The target is citrate lyase holo-[acyl-carrier protein] synthase from Clostridium, or possibly one domain of it. Its binding site comprises a helix and a strand with an edge available for backbone pairing. All structures and outcomes here are computational predictions, untested by experiment.

Target sequence: MGYTAEDLLNEREKRVILQQNIMLVHKKPLVFIRVNYPGLNKTNPLTEKILKAIDKCVSDVFGNKIRLKIYRITSEGPNITMVIDMEAMEIKKLTIEIEDKNSLGRCVDIDVYNPNTFMSISRTSLGYAPRKCYICNDIAQNCIRNKKHTISSVIEYINKSYKEVKEI

Starting sequence of the 86-residue minibinder: MSDEEKIKKAAKNILALLLSDENGDFTIEFLNENGKRVTIKASKLTPEQFLEALKRAYVSVQENSDDEFSDAFLRYLIFFFEEQLQ

The two are predicted to dock like this:
């Protein structure tokens, strides 16, 4: 039942087009949420539970400013696309707080897109440090690029992080 | 191209892309006039039930009338989905 690398590439292309069309309709910033799960088997009970917990957190922060939410399960795993009626830079600051400070936030990516340029807003453009690896505290992109951690060790860390959350 | 024509084309593209998902398993959630979430889960509905859910969401958005883009989006989504059922 697994997805291939080609499936993942095709889904990324499809998602970009979907996101652009959603932004063309609503003219509001778009938020994309996915779980940073290694390998091709990104849909499983753990990733679904993590996304659900983060969905609740994001929904509590933004409330009725969330005008549209689309939940999908694809080769990228369970994921959420939101349209939020707030200034994009303000959204990005709040999502960085979630990524950095929520105990499960380090296991997810919360991307914010400018509806006029279709470009994602980088945390470094706001003066924040790059994302850190949740295992070794090095820059996350370097850990991924250099394959510093086995897939099983990353999964173990994610699993441990979820079990340490006191929410049942 | 007019804004309405751009929205119409974008809504058609959105619907086509969502319907191309494997097993048609997606959920759409809108905010209605009373601040309540209206949720449509495609995988649990027949096409006729999904169309009815879209129409209910449309009525709910119309009652919160300041959102012209959501109104047009849902109107065209309903139109194109009805075409798919023919």
């Amino acid at each position: 039942m697994g997805y291939t690398a080609e499936d993942l590439l095709n889904e990324r292309e499809k998602r970009v087009i979907l996101q652009q069309n959603i932004m063309l309709v609503h003219k509001k910033p778009l938020v994309f949420i996915r779980v940073n799960y290694p390998g091709l088997n990104k849909t499983n009970p753990l990733t679904e539970k993590i996304l659900k917990a983060i969905d609740k957190c994001v929904s509590d922060v933004f409330g009725n400013k969330i005008r549209l939410k689309i939940y999908r399960i694809t080769s990228e795993g369970p994921n959420i696309t939101m349209v939020i009626d707030m200034e994009a830079m303000e959204i990005k600051k709040l999502t960085i707080e979630i990524e950095d400070k929520n105990s499960l936030g380090r296991c997810v990516d919360i991307d914010v897109y400018n509806p006029n340029t279709f470009m994602s807003i980088s945390r470094t453009s706001l003066g924040y440090a790059p994302r850190k690896c949740y295992i070794c505290n090095d820059i996350a992109q370097n850990c991924i690029r250099n394959k510093k951690h086995t897939i099983s060790s990353v999964i173990e860390y994610i699993n441990k992080s979820y079990k340490e959350v006191k929410e049942i | 191209m007019s804004d309405e024509e751009k929205i119409k084309k974008a809504a058609k593209n959105i619907l086509a892309l969502l319907l191309s998902d494997e097993n048609g398993d997606f959920t759409i959630e809108f905010l209605n006039e009373n601040g309540k979430r209206v949720t449509i889960k495609a995988s649990k509905l027949t096409p006729e039930q999904f169309l009815e859910a879209l129409k209910r969401a449309y009525v709910s958005v119309q009652e919160n009338s300041d959102d012209e883009f959501s109104d047009a989006f849902l109107r065209y989504l309903i139109f194109f989905f009805e075409e798919q059922l023919q």

Initially, the binder's first helix lies against the target helix from K14 to V25, and its first strand pairs with target K69 and Y71. Mutations always refer to the binder. Each mutant is made from and compared with the parent sequence, the best design up to that point.

## Mutant 1: F26Y

For F26Y, the prediction is that binding deteriorates sharply. In the binder's first strand, F26 only grazes target Y71 and R72. Tyrosine rests against R72, and binder D3 and A10 gain contacts, but binder L18 and F69 lose their packing on target L18 and K27, respectively. The added hydroxyl may shift the binder's seating, although these contacts hardly explain so large a loss.

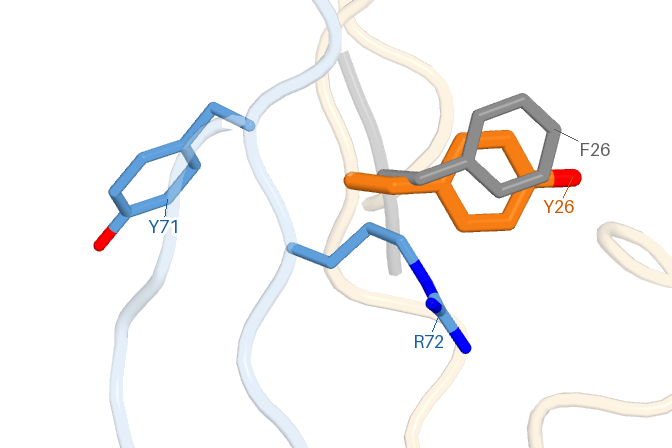
F26Y beside target Y71 and R72, with the old side chain gray, the new one orange and target residues blue. Throughout, dashed lines are the polar contacts of just the one model drawn; a bond that most other predictions lack is treated as absent in the text.

## Mutant 2: A10Y+L18I

If the binder undergoes A10Y+L18I, its complex with the target is expected to form far less readily. In the parent's first helix, A10 touches target N21, while L18 sits against target L18 and I70. The mutant has no reliable pose. A rigid aromatic ring or a β-branched isoleucine could disturb this packing, but their effects cannot be separated.

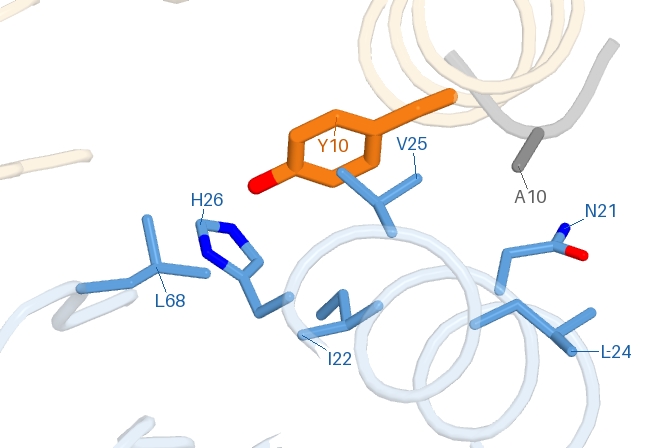
A10Y with target N21, I22, L24, V25, H26 and L68.

## Mutant 3: L18D+F73L

Carrying L18D+F73L, the binder is predicted to bind much worse than the parent sequence, and it cannot be placed with confidence. Aspartate brings a charge to the hydrophobic patch of target L18 and I70, which is plausibly costly. F73L also shrinks a third-helix side chain that rests on target V25, so either mutation may contribute.

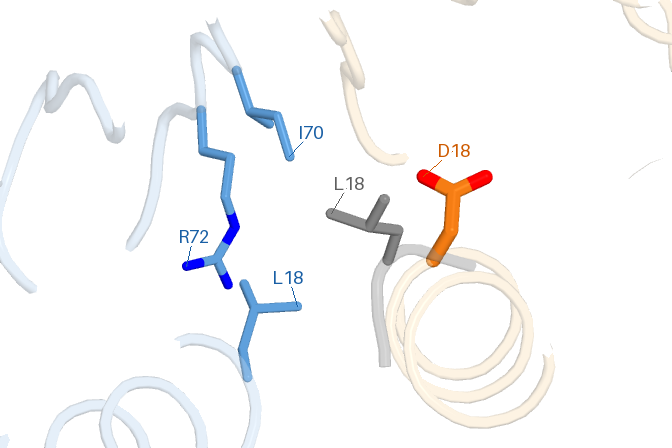
L18D, superimposed on the parent's pose, with target L18, I70 and R72.

## Mutant 4: D21Q+T27F

With D21Q+T27F, predicted binding goes down. Binder loop residue D21 forms salt bridges with target K14 and R72, despite lying near the like-charged E11. Neutral glutamine instead hydrogen-bonds to R72 and the I73 backbone. F27 keeps the strand's backbone pairing with target Y71 and adds packing there, while binder D25 and F26 also gain contacts. However, binder L17 and S20 lose their hydrogen bonds to target K14. The weakened hold on this lysine may outweigh the gains, though neither mutation is tested alone.

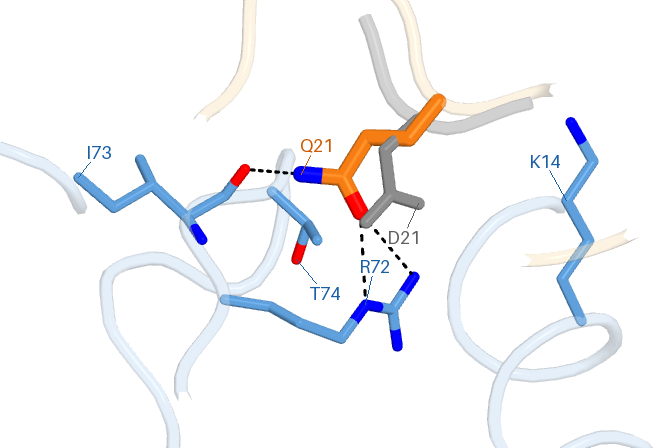
D21Q with target K14, R72, I73 and T74.

## Mutant 5: A10R

In the A10R mutant, the modelled association with the target is stronger than in the parent sequence. Alanine reaches only target N21, whereas arginine extends along N21, L24 and V25. Its long, flexible chain probably covers this nonpolar surface while leaving the charged tip accessible to water. Binder F69 loses contact with V25, apparently an affordable cost. A10R is carried forward.

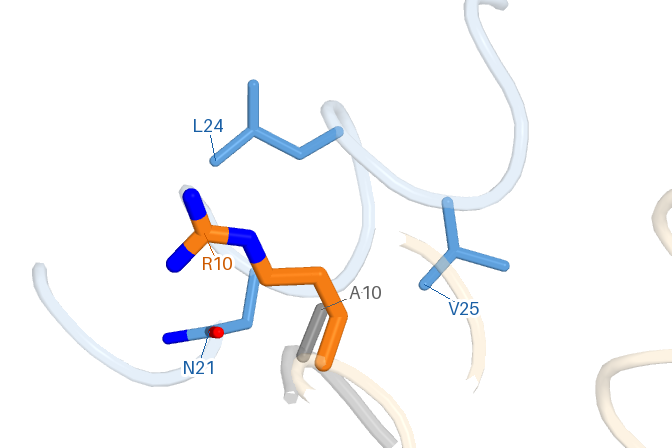
A10R with target N21, L24 and V25.

## Mutant 6: F30H

The computed result for F30H is that binding deteriorates severely. F30, in the binder's first strand, lies against target L68. The smaller, more polar histidine gives up that contact and merely brushes R67, and binder L18 comes away from target I70. The phenyl ring thus seems to support hydrophobic packing along the target strand.

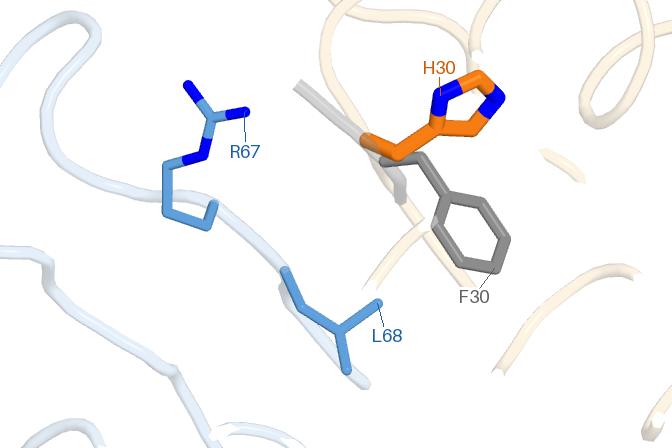
F30H with target R67 and L68.

## Mutant 7: D25N

With D25N, the complex is predicted to form more readily. Binder loop residue D25 makes only marginal contact with target R72 and I73, whereas N25 forms a backbone-to-backbone hydrogen bond with I73, extending the strand pairing. Because the bond involves the main chain, the neutral side chain presumably helps indirectly, by letting the loop settle closer. D25N joins the parent sequence.

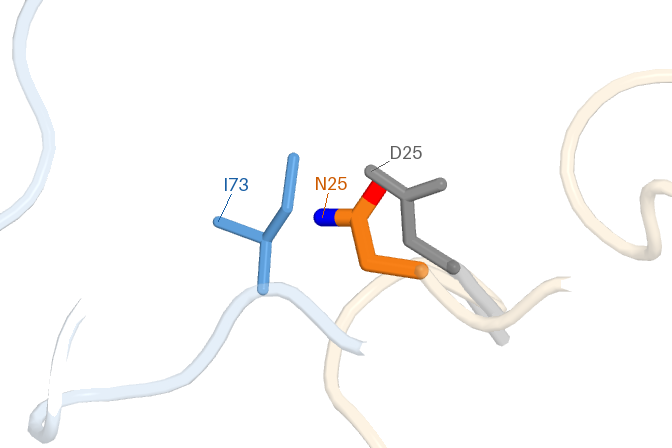
D25N beside target I73.

## Mutant 8: L17M+F69R

Carrying L17M+F69R, the binder is expected to bind better than the parent sequence. In the first helix, methionine preserves the backbone hydrogen bond to target K14 and the packing on I17 and L18, while trading side-chain contact with K14 for N21. In the third helix, F69 touches only target K27. Arginine adds packing on H26 and hydrogen-bonds to the backbone of L24 and V25, where carbonyls near the helix end should suit a positive donor.

Binder I7, T27 and L31 also gain packing on target V25, Y71 and L68, respectively. The benefit belongs to the pair, and both mutations are retained.

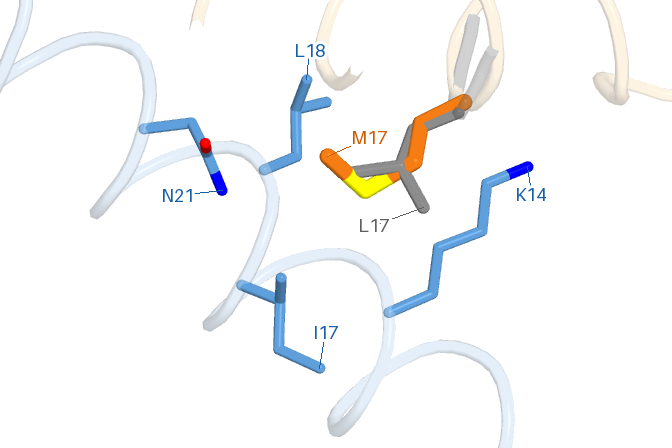
L17M with target K14, I17, L18 and N21.

## Mutant 9: L18R+E29Q

With L18R+E29Q, computed binding falls steeply, and no dependable pose emerges. Arginine introduces bulk and charge where binder L18 meets target L18 and I70. Glutamine removes the negative charge from a strand residue that pairs with and lies against target K69. Disruption of the hydrophobic patch is the likelier cause, but this mutant does not isolate it.

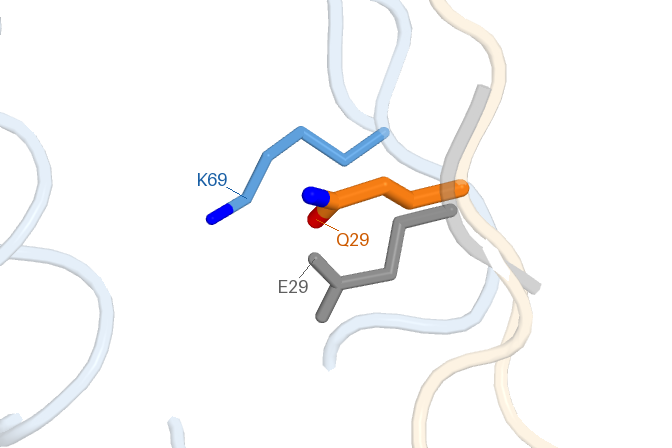
E29Q beside target K69.

## Mutant 10: E29Y

In the E29Y mutant, the predicted association is about as strong as in the parent sequence. Like glutamate, tyrosine pairs through its backbone with target K69 and packs against that residue. This strand position therefore appears not to need a negative charge. The parent keeps E29.

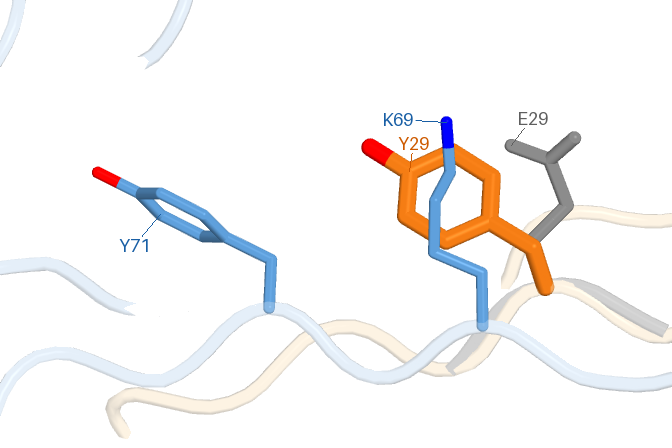
E29Y with target K69 and Y71.

## Mutant 11: L31F

For L31F, modelled binding holds roughly steady. L31, in the binder's first strand, contacts target I66, R67 and L68 and pairs with the R67 backbone. Phenylalanine preserves all of this and also reaches K69. There seems to be room for the ring but little to gain from it, and the mutation is not adopted.

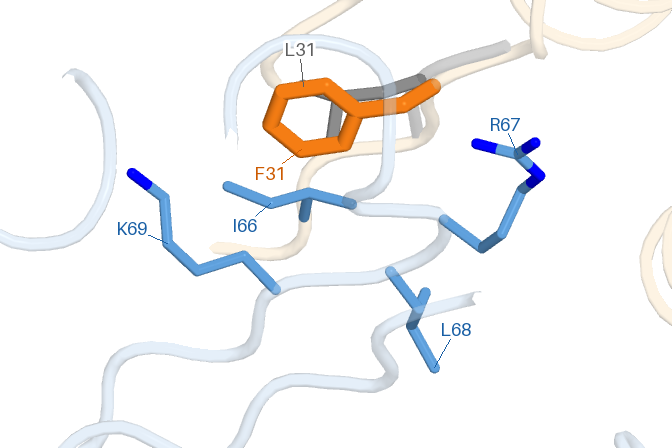
L31F with target I66, R67, L68 and K69.

## Mutant 12: A11P

If the binder undergoes A11P, the complex is expected to form much less readily, with its geometry left uncertain. A11 scarcely touches target V25, so lost contact is an unlikely explanation. Proline lacks the amide hydrogen needed within a helix and probably distorts the binder's first helix, which carries much of the interface.

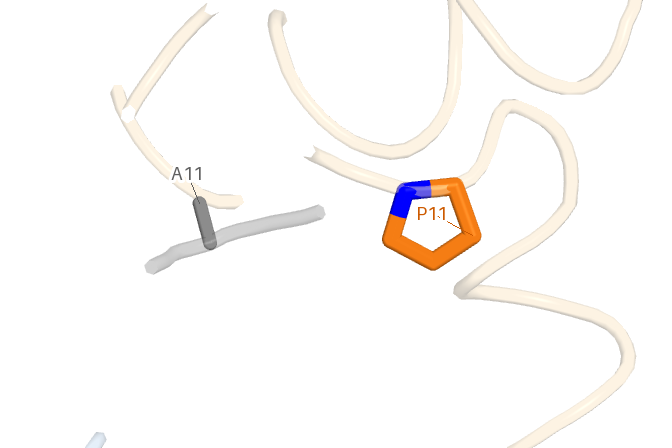
A11P superimposed on the parent's pose, with no target residue near enough to be drawn.

## Mutant 13: N13Y

Carrying N13Y, the binder is predicted to bind much like the parent sequence. N13, in the first helix, hydrogen-bonds to target N21. Tyrosine only skims that residue, and binder M17 loses its packing there as well. These contacts appear dispensable, but with no gain the parent keeps N13.

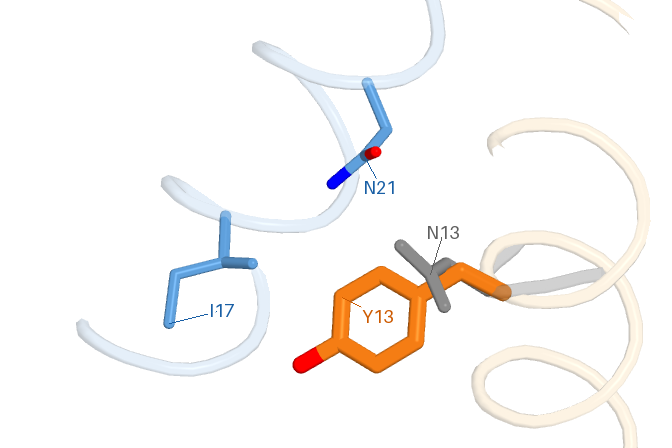
N13Y with target I17 and N21.

## Mutant 14: I14F+F73L

With I14F+F73L, predicted binding drops heavily, and the binder has no well-defined placement. In the parent, first-helix residue I14 nestles among target L18, N21 and I22, while F73 covers V25, H26 and L68. Phenylalanine may overfill the first site and leucine underfill the second. F73L also occurs in mutant 3, but never alone, so its share is unresolved.

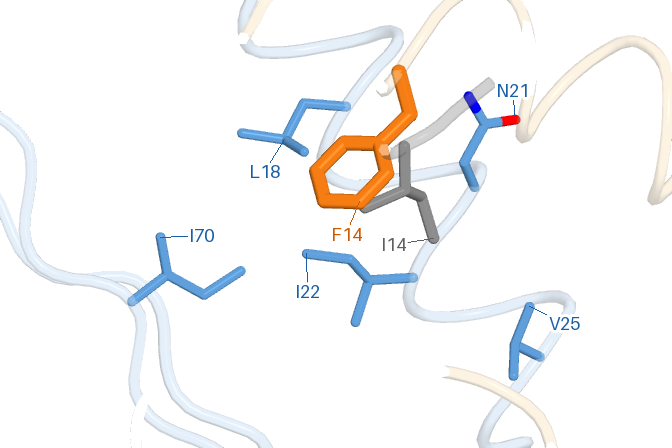
I14F with target L18, N21, I22, V25 and I70.

## Mutant 15: M17D+R69F

In the M17D+R69F mutant, the modelled association is far weaker than in the parent sequence, and no trustworthy pose is found. Aspartate puts a short, charged side chain where methionine lies across target I17, L18 and N21. Phenylalanine cannot reproduce arginine's hydrogen bonds to the backbone of target L24 and V25. Earlier parents dock with F69, which points toward M17D as the larger problem without proving it.

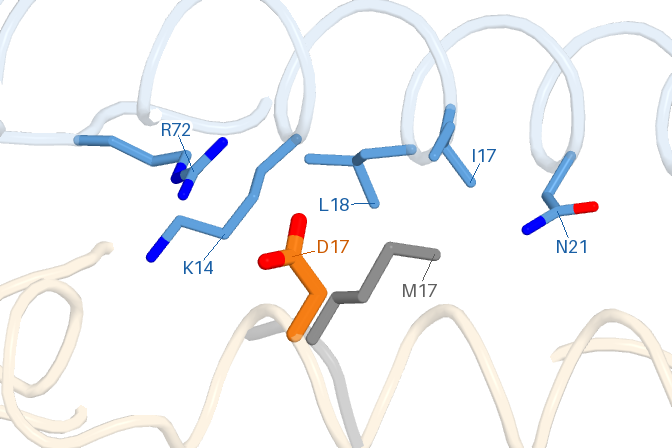
M17D with target K14, I17, L18, N21 and R72.

## Final design and target preferences

The best design is mutant 8, which carries A10R+L17M+D25N+F69R. It is predicted to bind far better than the starting sequence, with a confidently modelled interface.

Final sequence: MSDEEKIKKRAKNILAMLLSDENGNFTIEFLNENGKRVTIKASKLTPEQFLEALKRAYVSVQENSDDERSDAFLRYLIFFFEEQLQ

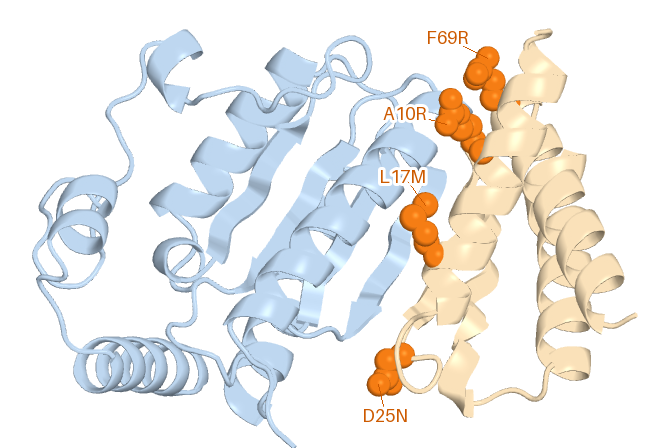
The final complex, with the target pale blue, the binder pale orange and side chains that differ from the start shown as orange spheres.

The predictions favor a hydrophobic center, with binder I14, M17, L18, F30 and F73 covering target I17, L18, I22, V25, L68 and I70. Beside it, binder N25, T27, E29 and L31 pair through their backbones with target I73, Y71, K69 and R67. At the rim, the favored design uses arginine at binder positions 10 and 69 to reach target L24 and V25, and the acidic D21 to engage target K14 and R72. Binder positions 13, 29 and 31 each tolerate an aromatic replacement without clear benefit.

The predictions disfavor proline within the first helix and more polar rings in place of binder F26 or F30. Evidence from double mutants alone also cautions against charge at binder positions 17 and 18, loss of the charge at 21, aromatic bulk at 10 or 14, and a smaller side chain at 73.